# Tuning a nanobody against a YCII-related protein

The target is a YCII-related domain-containing protein from a Verrucomicrobiota bacterium, and the binder is a 121-residue nanobody. Every structure and binding outcome here comes from prediction, not from an assay.

Target sequence: MYVLRLVPRLYSDSNWTKEDETVLERHFARFQEATKSGQLILAGRTKEPGDKTFGIAIFEAPDETAARAFMQADPAVAGGLMTAELHPFAVALERKNP

Starting nanobody: QVQLQESGGGLVQAGGSLRLSCTYSGQGSRSRPLGWFRQAPGKERETVATIEAMIGDTQYADAVKGRFTISRDNAKDTVYLEMNSLKPEDTAVYYCASHRFPSDWGRDANWGQGTQVTVSS

In silico complex, binder last:
Amino acid sequence: MYVLRLVPRLYSDSNWTKEDETVLERHFARFQEATKSGQLILAGRTKEPGDKTFGIAIFEAPDETAARAFMQADPAVAGGLMTAELHPFAVALERKNP
Amino acid sequence: QVQLQESGGGLVQAGGSLRLSCTYSGQGSRSRPLGWFRQAPGKERETVATIEAMIGDTQYADAVKGRFTISRDNAKDTVYLEMNSLKPEDTAVYYCASHRFPSDWGRDANWGQGTQVTVSS
């Protein structure tokens, strides 16, 4: 699991550039592909203002090195839109069907 | 930045149906929540329906649940509001909006010009 937070420049929607939007689109596209492959279990974002909102990505990796590489390769992290923090995570409960 | 253009409003009798469309220009269609809002004369603007980016998770005001459907077509840069079983209480100017942080719609959202929907009894 990793937690994503916006860098302060992006707390206001008016500060987002065209280049920032392109990076965010690549970020979403990568999550879509990872969901199709089954590597990404769940991703979401809190419905809060830009200075409080955070995203989560719950995913599978064979070890911590692979997990960190997956997080660091995130276009939003690599492109400097977001900071990310990696947490070892275990699914305790999951409903069968949404 | 992002420009929004509503269409499809008009006069319809109670029990009738309308489909509203909103086209947008600019980069952000795939990463931004979209919503439909309405404002009746002398009232504050209220949320009607919202749709998230990516998965397209939807939310509806209680007053329209089961009657209205929001959808988006990213290939056409368009969001729709399908309105069925219309009531006189649905009479309002309908606005399309885009905002990265949906909890904060009233502050710096991008708004369209609005389209009038009038439901006669």

Numbering is sequential along each chain, not by an antibody scheme. In the starting design, the nanobody's CDR3 places Phe101 against target Leu6, Tyr11, Pro49, Gly50 and Thr53. Beside it, Arg100 lies on target Trp16, forms salt bridges with Asp13 and Glu21, and makes a backbone hydrogen bond with Arg45. In CDR1, Gln27 and Ser31 meet target Glu21, Ser31 also touches Phe28, and Arg32 pairs with Asp13. In CDR2, Glu52 pairs with target Lys47 and Met54 rests on Phe28.

Each variant is built on, and compared with, the best design so far, called the incumbent. Mutations always refer to the nanobody.

## 1. R100D and P102A

R100D with P102A, both in CDR3, is predicted to weaken binding. The variant cannot be placed reliably, so its contacts are unknown. Aspartate would put negative charge where Arg100 pairs with target Asp13 and Glu21, a plausible liability, whereas Pro102 only grazes Arg45.

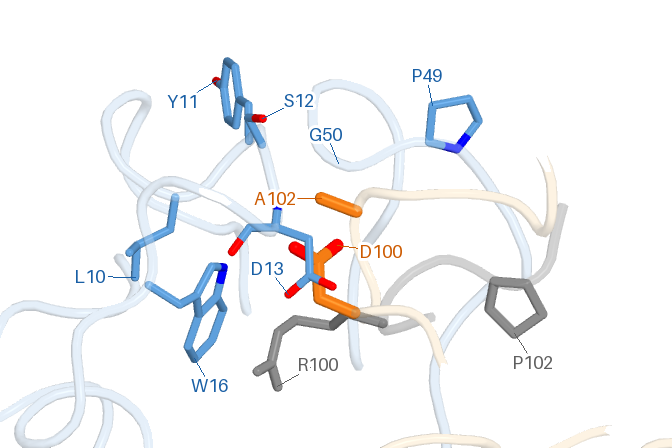
R100D and P102A laid onto the earlier pose near target Tyr11, Asp13 and Trp16, with old side chains gray, new ones orange and target residues blue. In every panel, a dashed line is a polar contact in that particular model; the text counts only contacts that most of the models share.

## 2. P33I and P102F

With P33I in CDR1 and P102F in CDR3, predicted binding is much stronger, and this variant becomes the incumbent. Both prolines only brush target Arg45. Ile33 finds no lasting partner, but Phe102 settles against target Leu6, Tyr11, Ser12, Asp13 and Trp16 and forms a backbone hydrogen bond with Gly50.

The nanobody repositions, bringing Met54 onto target Leu24 and Ile55 onto Phe28, while Arg100 loses its bond with Arg45. Burying a ring among nonpolar and aromatic side chains probably drives the gain, though Ile33 may contribute.

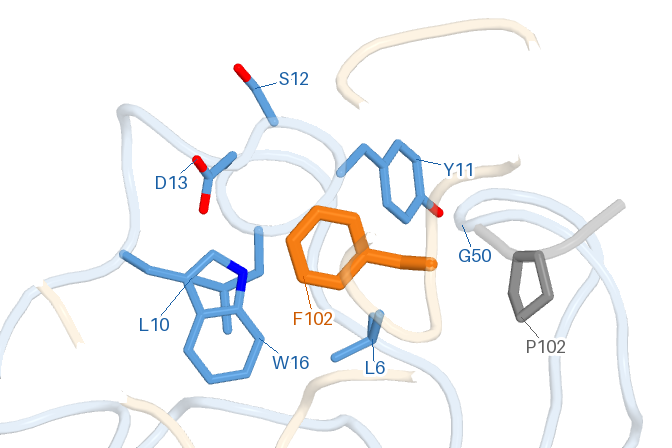
P102F among target Leu6, Tyr11 and Trp16, with the old binder laid onto the new pose.

## 3. R100N and F102Y

Combining R100N and F102Y is computed to be strongly unfavorable. No dependable binding geometry emerges. Asparagine lacks the charge and reach that let Arg100 pair with target Asp13 and Glu21, and tyrosine adds a polar hydroxyl to the ring at 102. Either could be responsible.

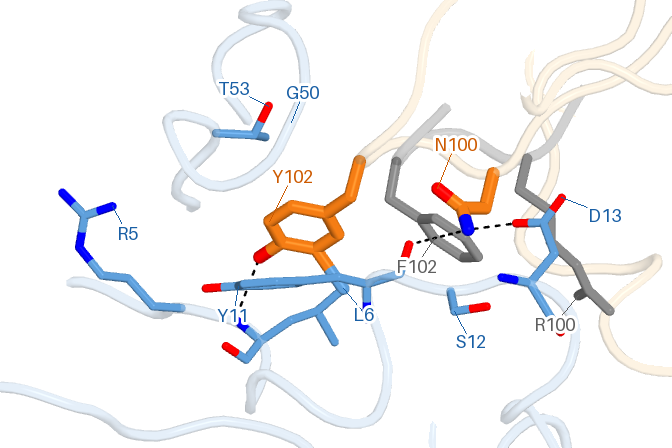
F102Y and R100N with target Leu6, Tyr11 and Asp13.

## 4. I55M and R100H

I55M in CDR2 plus R100H is predicted to impair binding. His100 still lies against target Asp13 and Trp16, but a hydrogen bond to Glu21 replaces both salt bridges. Met55 leaves target Phe28 and scarcely reaches Gln32. As the nanobody moves, Phe101 trades target Leu6 for Phe28. Losing the positive charge at 100 is a likely cost.

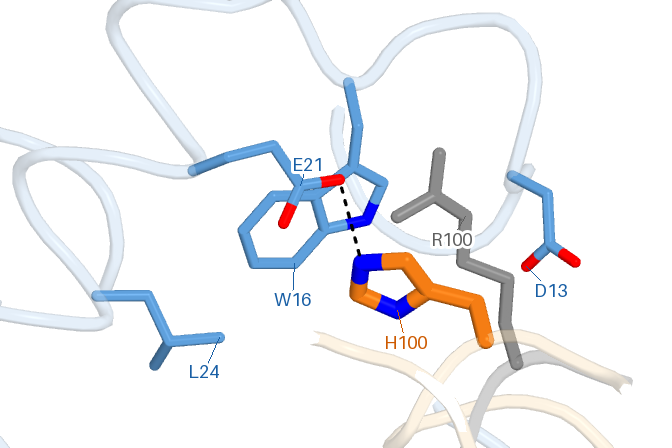
R100H beside target Asp13, Trp16 and Glu21.

## 5. S31T and F101N

The variant carrying S31T and F101N is expected to be a weaker binder. Thr31 hydrogen-bonds to target Glu21 and rests on Leu24, both of which serine only skims. However, Phe101's contacts with target Leu6, Trp16 and Arg45 vanish, leaving the small, polar Asn101 just in reach of Pro49 and Gly50. The missing ring seems to outweigh any benefit from threonine.

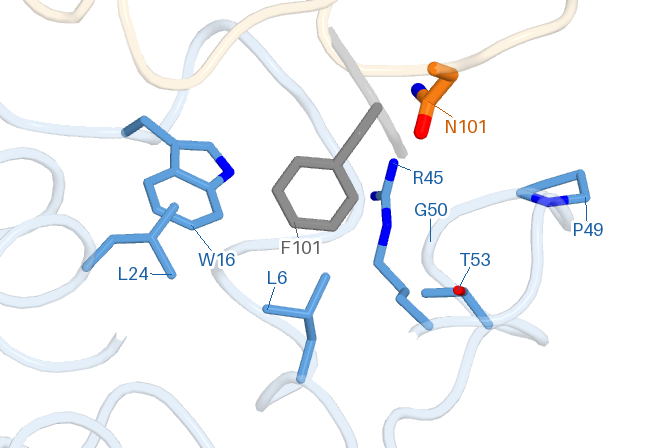
F101N near target Leu6, Trp16 and Arg45.

## 6. S29F and M54L

S29F in CDR1 and M54L in CDR2 are together predicted to strengthen binding, and both are carried forward. Phe29 gives up serine's hydrogen bond to target Glu21 without a lasting replacement. Leu54 keeps target Leu24 and Phe28 but not Glu25. The gain may be indirect, since Arg30 now forms a salt bridge with target Glu25 and Phe102 reaches Leu10.

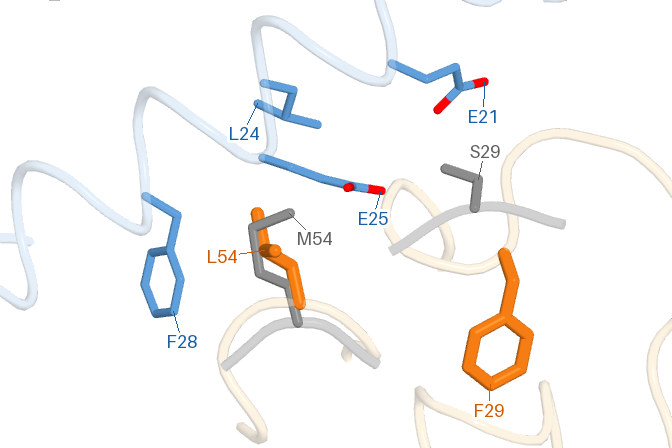
M54L and S29F by target Glu21, Leu24, Glu25 and Phe28.

## 7. S31T and H99R

Pairing S31T with H99R in CDR3 is computed to be favorable, giving a new incumbent. Thr31 retains serine's hydrogen bond to target Glu21, and its extra methyl group suits the added contact with Leu24. Gln27 also gains a hydrogen bond to Glu21, although Leu54 slips off Leu24. Neither residue at 99 consistently touches the target, so arginine's share is unclear. This result also points to F101N as the problem in variant 5.

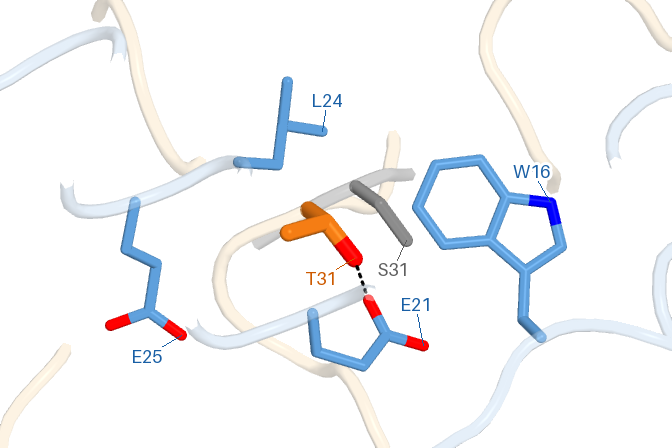
S31T next to target Glu21 and Leu24.

## 8. R32P and F102M

Predicted binding is much weaker with R32P and F102M. The model finds no trustworthy arrangement for the complex. Proline cannot reproduce Arg32's salt bridge with target Asp13, and flexible methionine lacks the flat face that Phe102 presents to Leu6, Leu10, Tyr11 and Trp16. The two effects cannot be separated.

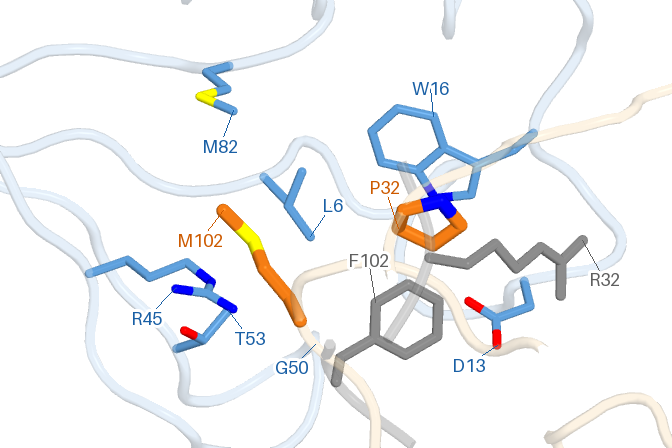
F102M and R32P with target Leu6, Asp13 and Trp16.

## 9. T31N and F102K

T31N with F102K is predicted to impair binding severely. Asn31 keeps target Leu24 but loses the hydrogen bond to Glu21. Lys102 abandons target Leu10 and Trp16 and hydrogen-bonds to the backbone of Gly50, Asp51 and Thr53. The nanobody shifts, and Gln27 loses its hold on target Trp16, Lys18 and Glu21. The new polar bonds apparently do not compensate.

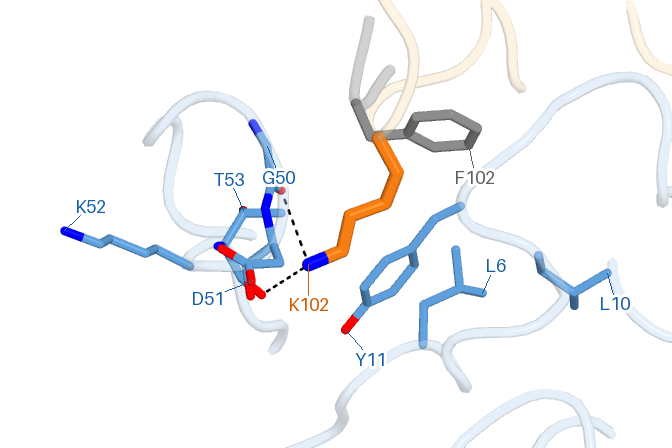
F102K near target Leu6, Gly50, Asp51 and Thr53.

## 10. L34V and A53L

L34V in CDR1 and A53L in CDR2 are predicted to improve binding, and this variant takes over as incumbent. Neither position holds a contact with the target, before or after. Neighboring Leu54 does regain target Leu24 and Glu25, so the mutations may adjust how the loops sit, but their own contacts offer no explanation.

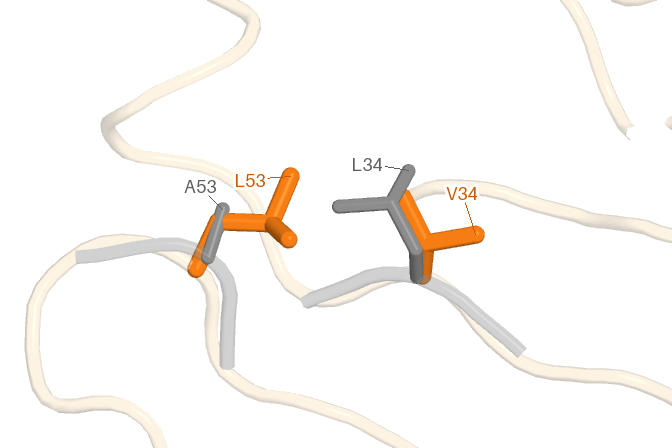
L34V and A53L, with no target residue close enough to be drawn.

## 11. L54K and F102T

Introducing L54K and F102T gives what is expected to be a far weaker binder. Lys54 keeps only target Phe28, losing Leu24 and Glu25. Thr102 preserves the backbone bond with target Gly50 and touches Leu6 and Trp16, but no longer Leu10 or Tyr11. Gln27 loses its hydrogen bonds too. Reduced nonpolar coverage at both sites is a reasonable explanation.

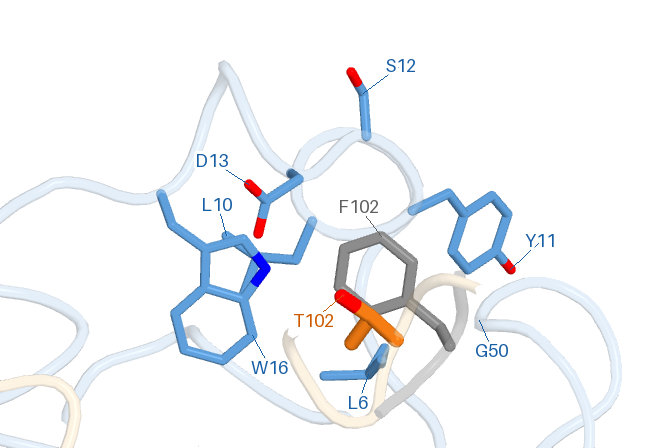
F102T among target Leu6, Leu10, Tyr11 and Trp16.

## 12. E52D and F102P

E52D together with F102P is computed to be highly unfavorable. Asp52 maintains the salt bridge that Glu52 now makes with target Arg45. Pro102, in a displaced complex, touches only Lys47, having lost all of phenylalanine's contacts. Proline has neither an aromatic ring nor a backbone NH to donate, making it the likelier cause.

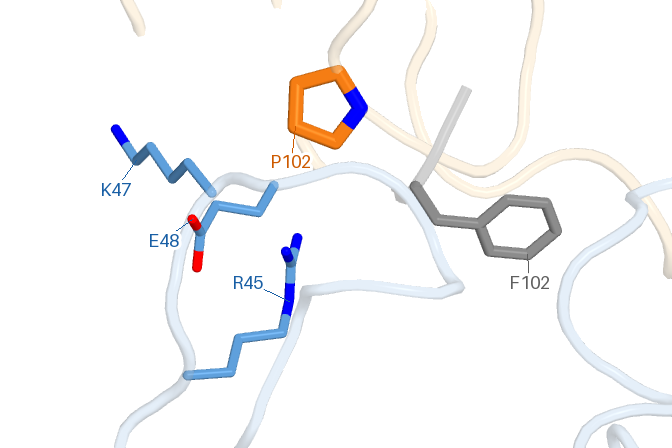
F102P near target Arg45, Lys47 and Glu48, with the old binder laid onto the new pose.

## 13. I55F and F102W

With the larger side chains of I55F and F102W, predicted binding is far weaker. Phe55 leaves target Phe28 and only grazes Arg45. Trp102 keeps Leu6 and Trp16 but loses Leu10, Tyr11 and the Gly50 bond. The nanobody reorients, and both Gln27 and Thr31 lose their hydrogen bonds to target Glu21. The added bulk may not fit the incumbent's arrangement.

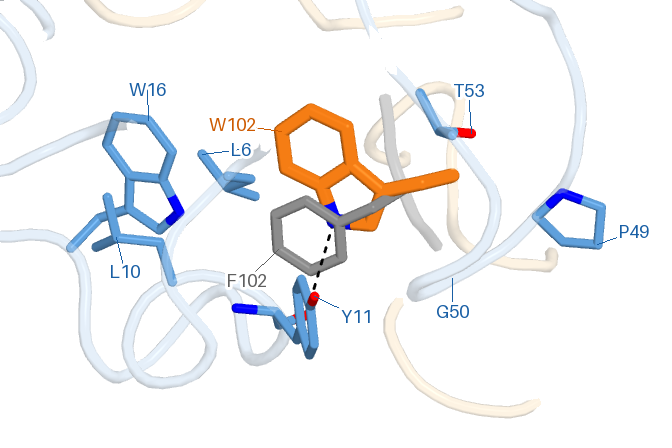
F102W near target Leu6, Tyr11 and Trp16.

## 14. Q27Y and R32Y

Q27Y and R32Y, both in CDR1, are predicted to weaken binding greatly. Tyr27 lies against target Thr17, Lys18 and Glu21 as glutamine does, but lacks its hydrogen bonds to Glu21 and the Trp16 backbone. Tyr32 reduces the salt bridge with target Asp13 to a neutral hydrogen bond. This surface appears to need matched polar groups as well as coverage.

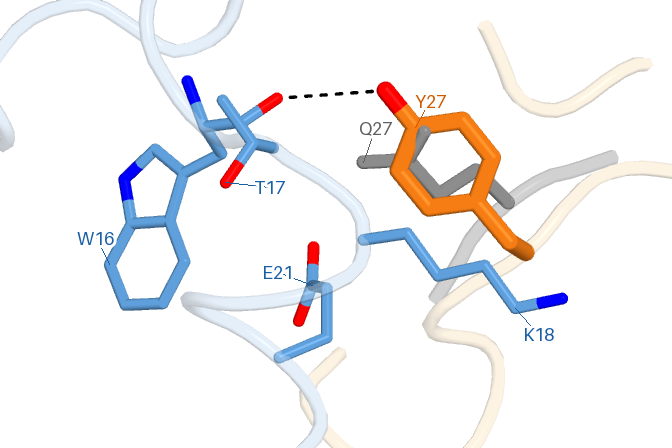
Q27Y beside target Trp16, Thr17, Lys18 and Glu21.

## 15. G28A and F102Y

G28A in CDR1 with F102Y is predicted to impair binding sharply. Tyr102 keeps most of phenylalanine's partners, swaps packing against target Trp16 for a hydrogen bond, and also bonds to the Leu10 and Asp13 backbone. Ala28 presses on target Glu21, which glycine only brushes, while Gln27 loses that residue. Burying the hydroxyl may be costly, or alanine may disturb CDR1. Extra hydrogen bonds do not guarantee a gain.

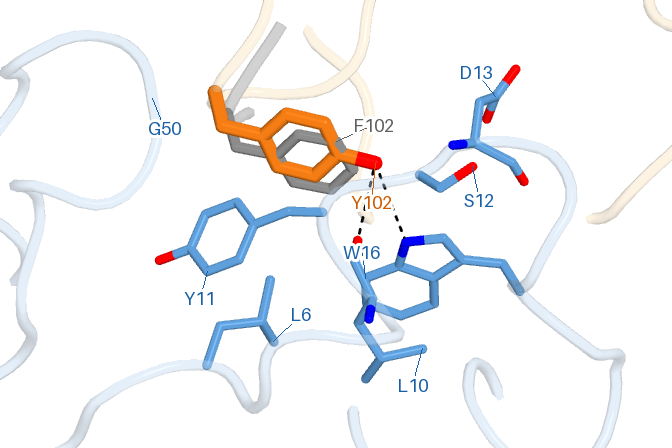
F102Y among target Leu10, Tyr11, Asp13 and Trp16.

## 16. E52F and R100W

The double aromatic mutation E52F and R100W is computed to be unfavorable. Phe52 finds target Phe28, and Trp100 spreads over Tyr11, Ser12, Asp13 and Trp16, but the salt bridges with Arg45, Asp13 and Glu21 disappear. The binder also moves, bringing its Arg99 near the like-charged target Arg45. Added packing seems a poor substitute for complementary charge.

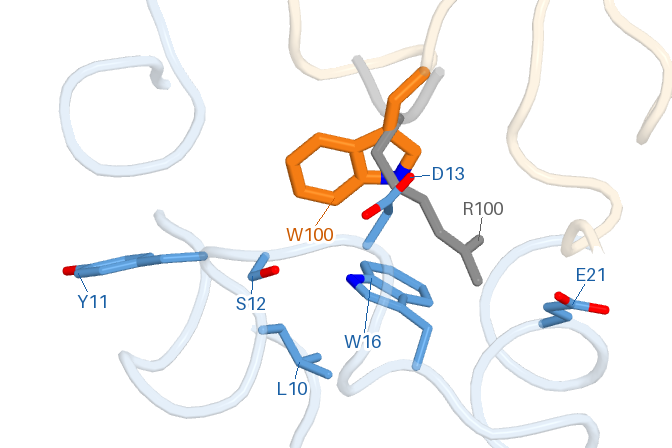
R100W near target Tyr11, Asp13, Trp16 and Glu21.

## 17. I55D and F102W

Predicted binding is much weaker with I55D and F102W. Asp55 exchanges nonpolar contact with target Phe28 for a salt bridge with Lys47. Trp102 keeps Leu6, Tyr11, Trp16 and the Gly50 bond but misses Leu10. The nanobody again shifts, breaking Gln27's hydrogen bonds. The echo of variant 13 casts suspicion on tryptophan, although both variants also remove Ile55.

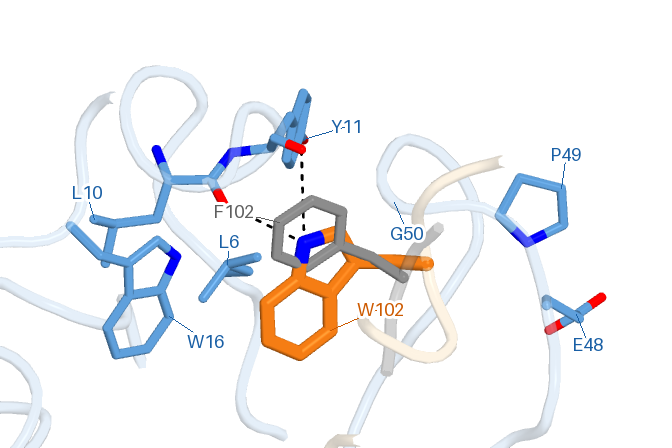
F102W with target Leu6, Leu10, Tyr11 and Trp16.

## 18. T31I and L54M

T31I plus L54M is expected to make a much weaker binder. Ile31 has no hydroxyl for target Glu21 and also drifts from Leu24. Met54 keeps Leu24 and Phe28 but loses Glu25. The complex rearranges, and Gln27's hydrogen bonds go as well. Since methionine occupies position 54 in earlier incumbents, the lost hydroxyl is the stronger suspect.

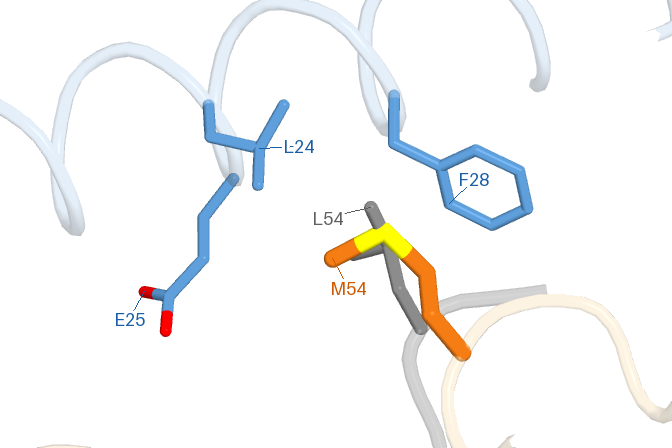
L54M against target Leu24, Glu25 and Phe28.

## The best design

Variant 10 is the best overall, with a confidently modelled interface and far stronger predicted binding than the start. It carries S29F, S31T, P33I, L34V, A53L, M54L, H99R and P102F.

Final nanobody: QVQLQESGGGLVQAGGSLRLSCTYSGQGFRTRIVGWFRQAPGKERETVATIELLIGDTQYADAVKGRFTISRDNAKDTVYLEMNSLKPEDTAVYYCASRRFFSDWGRDANWGQGTQVTVSS

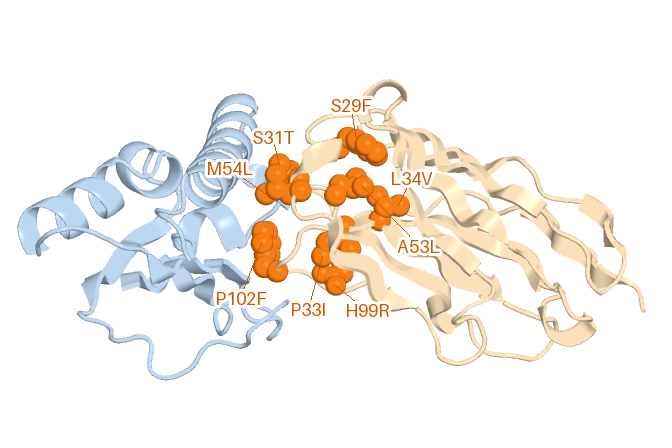
The whole final complex, with the target pale blue, the binder pale orange and side chains that differ from the start as orange spheres.

## What this target wants from a binder

Mutations come in pairs, so individual preferences remain inferences. The predictions favor two phenylalanines in CDR3: Phe102 against target Leu6, Leu10, Tyr11 and Trp16, with its backbone bonded to Gly50, and Phe101 against Leu6, Arg45 and Thr53. In CDR2, aliphatic Leu54 and Ile55 suit the helical patch around target Leu24 and Phe28.

Around these contacts, the predictions favor complementary polar groups. Binder Arg100, Arg32 and Arg30 meet the target's acidic Asp13, Glu21 and Glu25. Gln27's amide and Thr31's hydroxyl hydrogen-bond to target Glu21, while binder Glu52 and Asp57 pair with target Arg45 and Lys47, respectively.

The predictions disfavor replacing Phe102, even with another aromatic residue, removing the positive charge at 100 or 32, and making 54, 55 or 101 polar. Avoid also changes that pull Gln27 from its partners, a loss shared by many variants with much weaker predicted binding.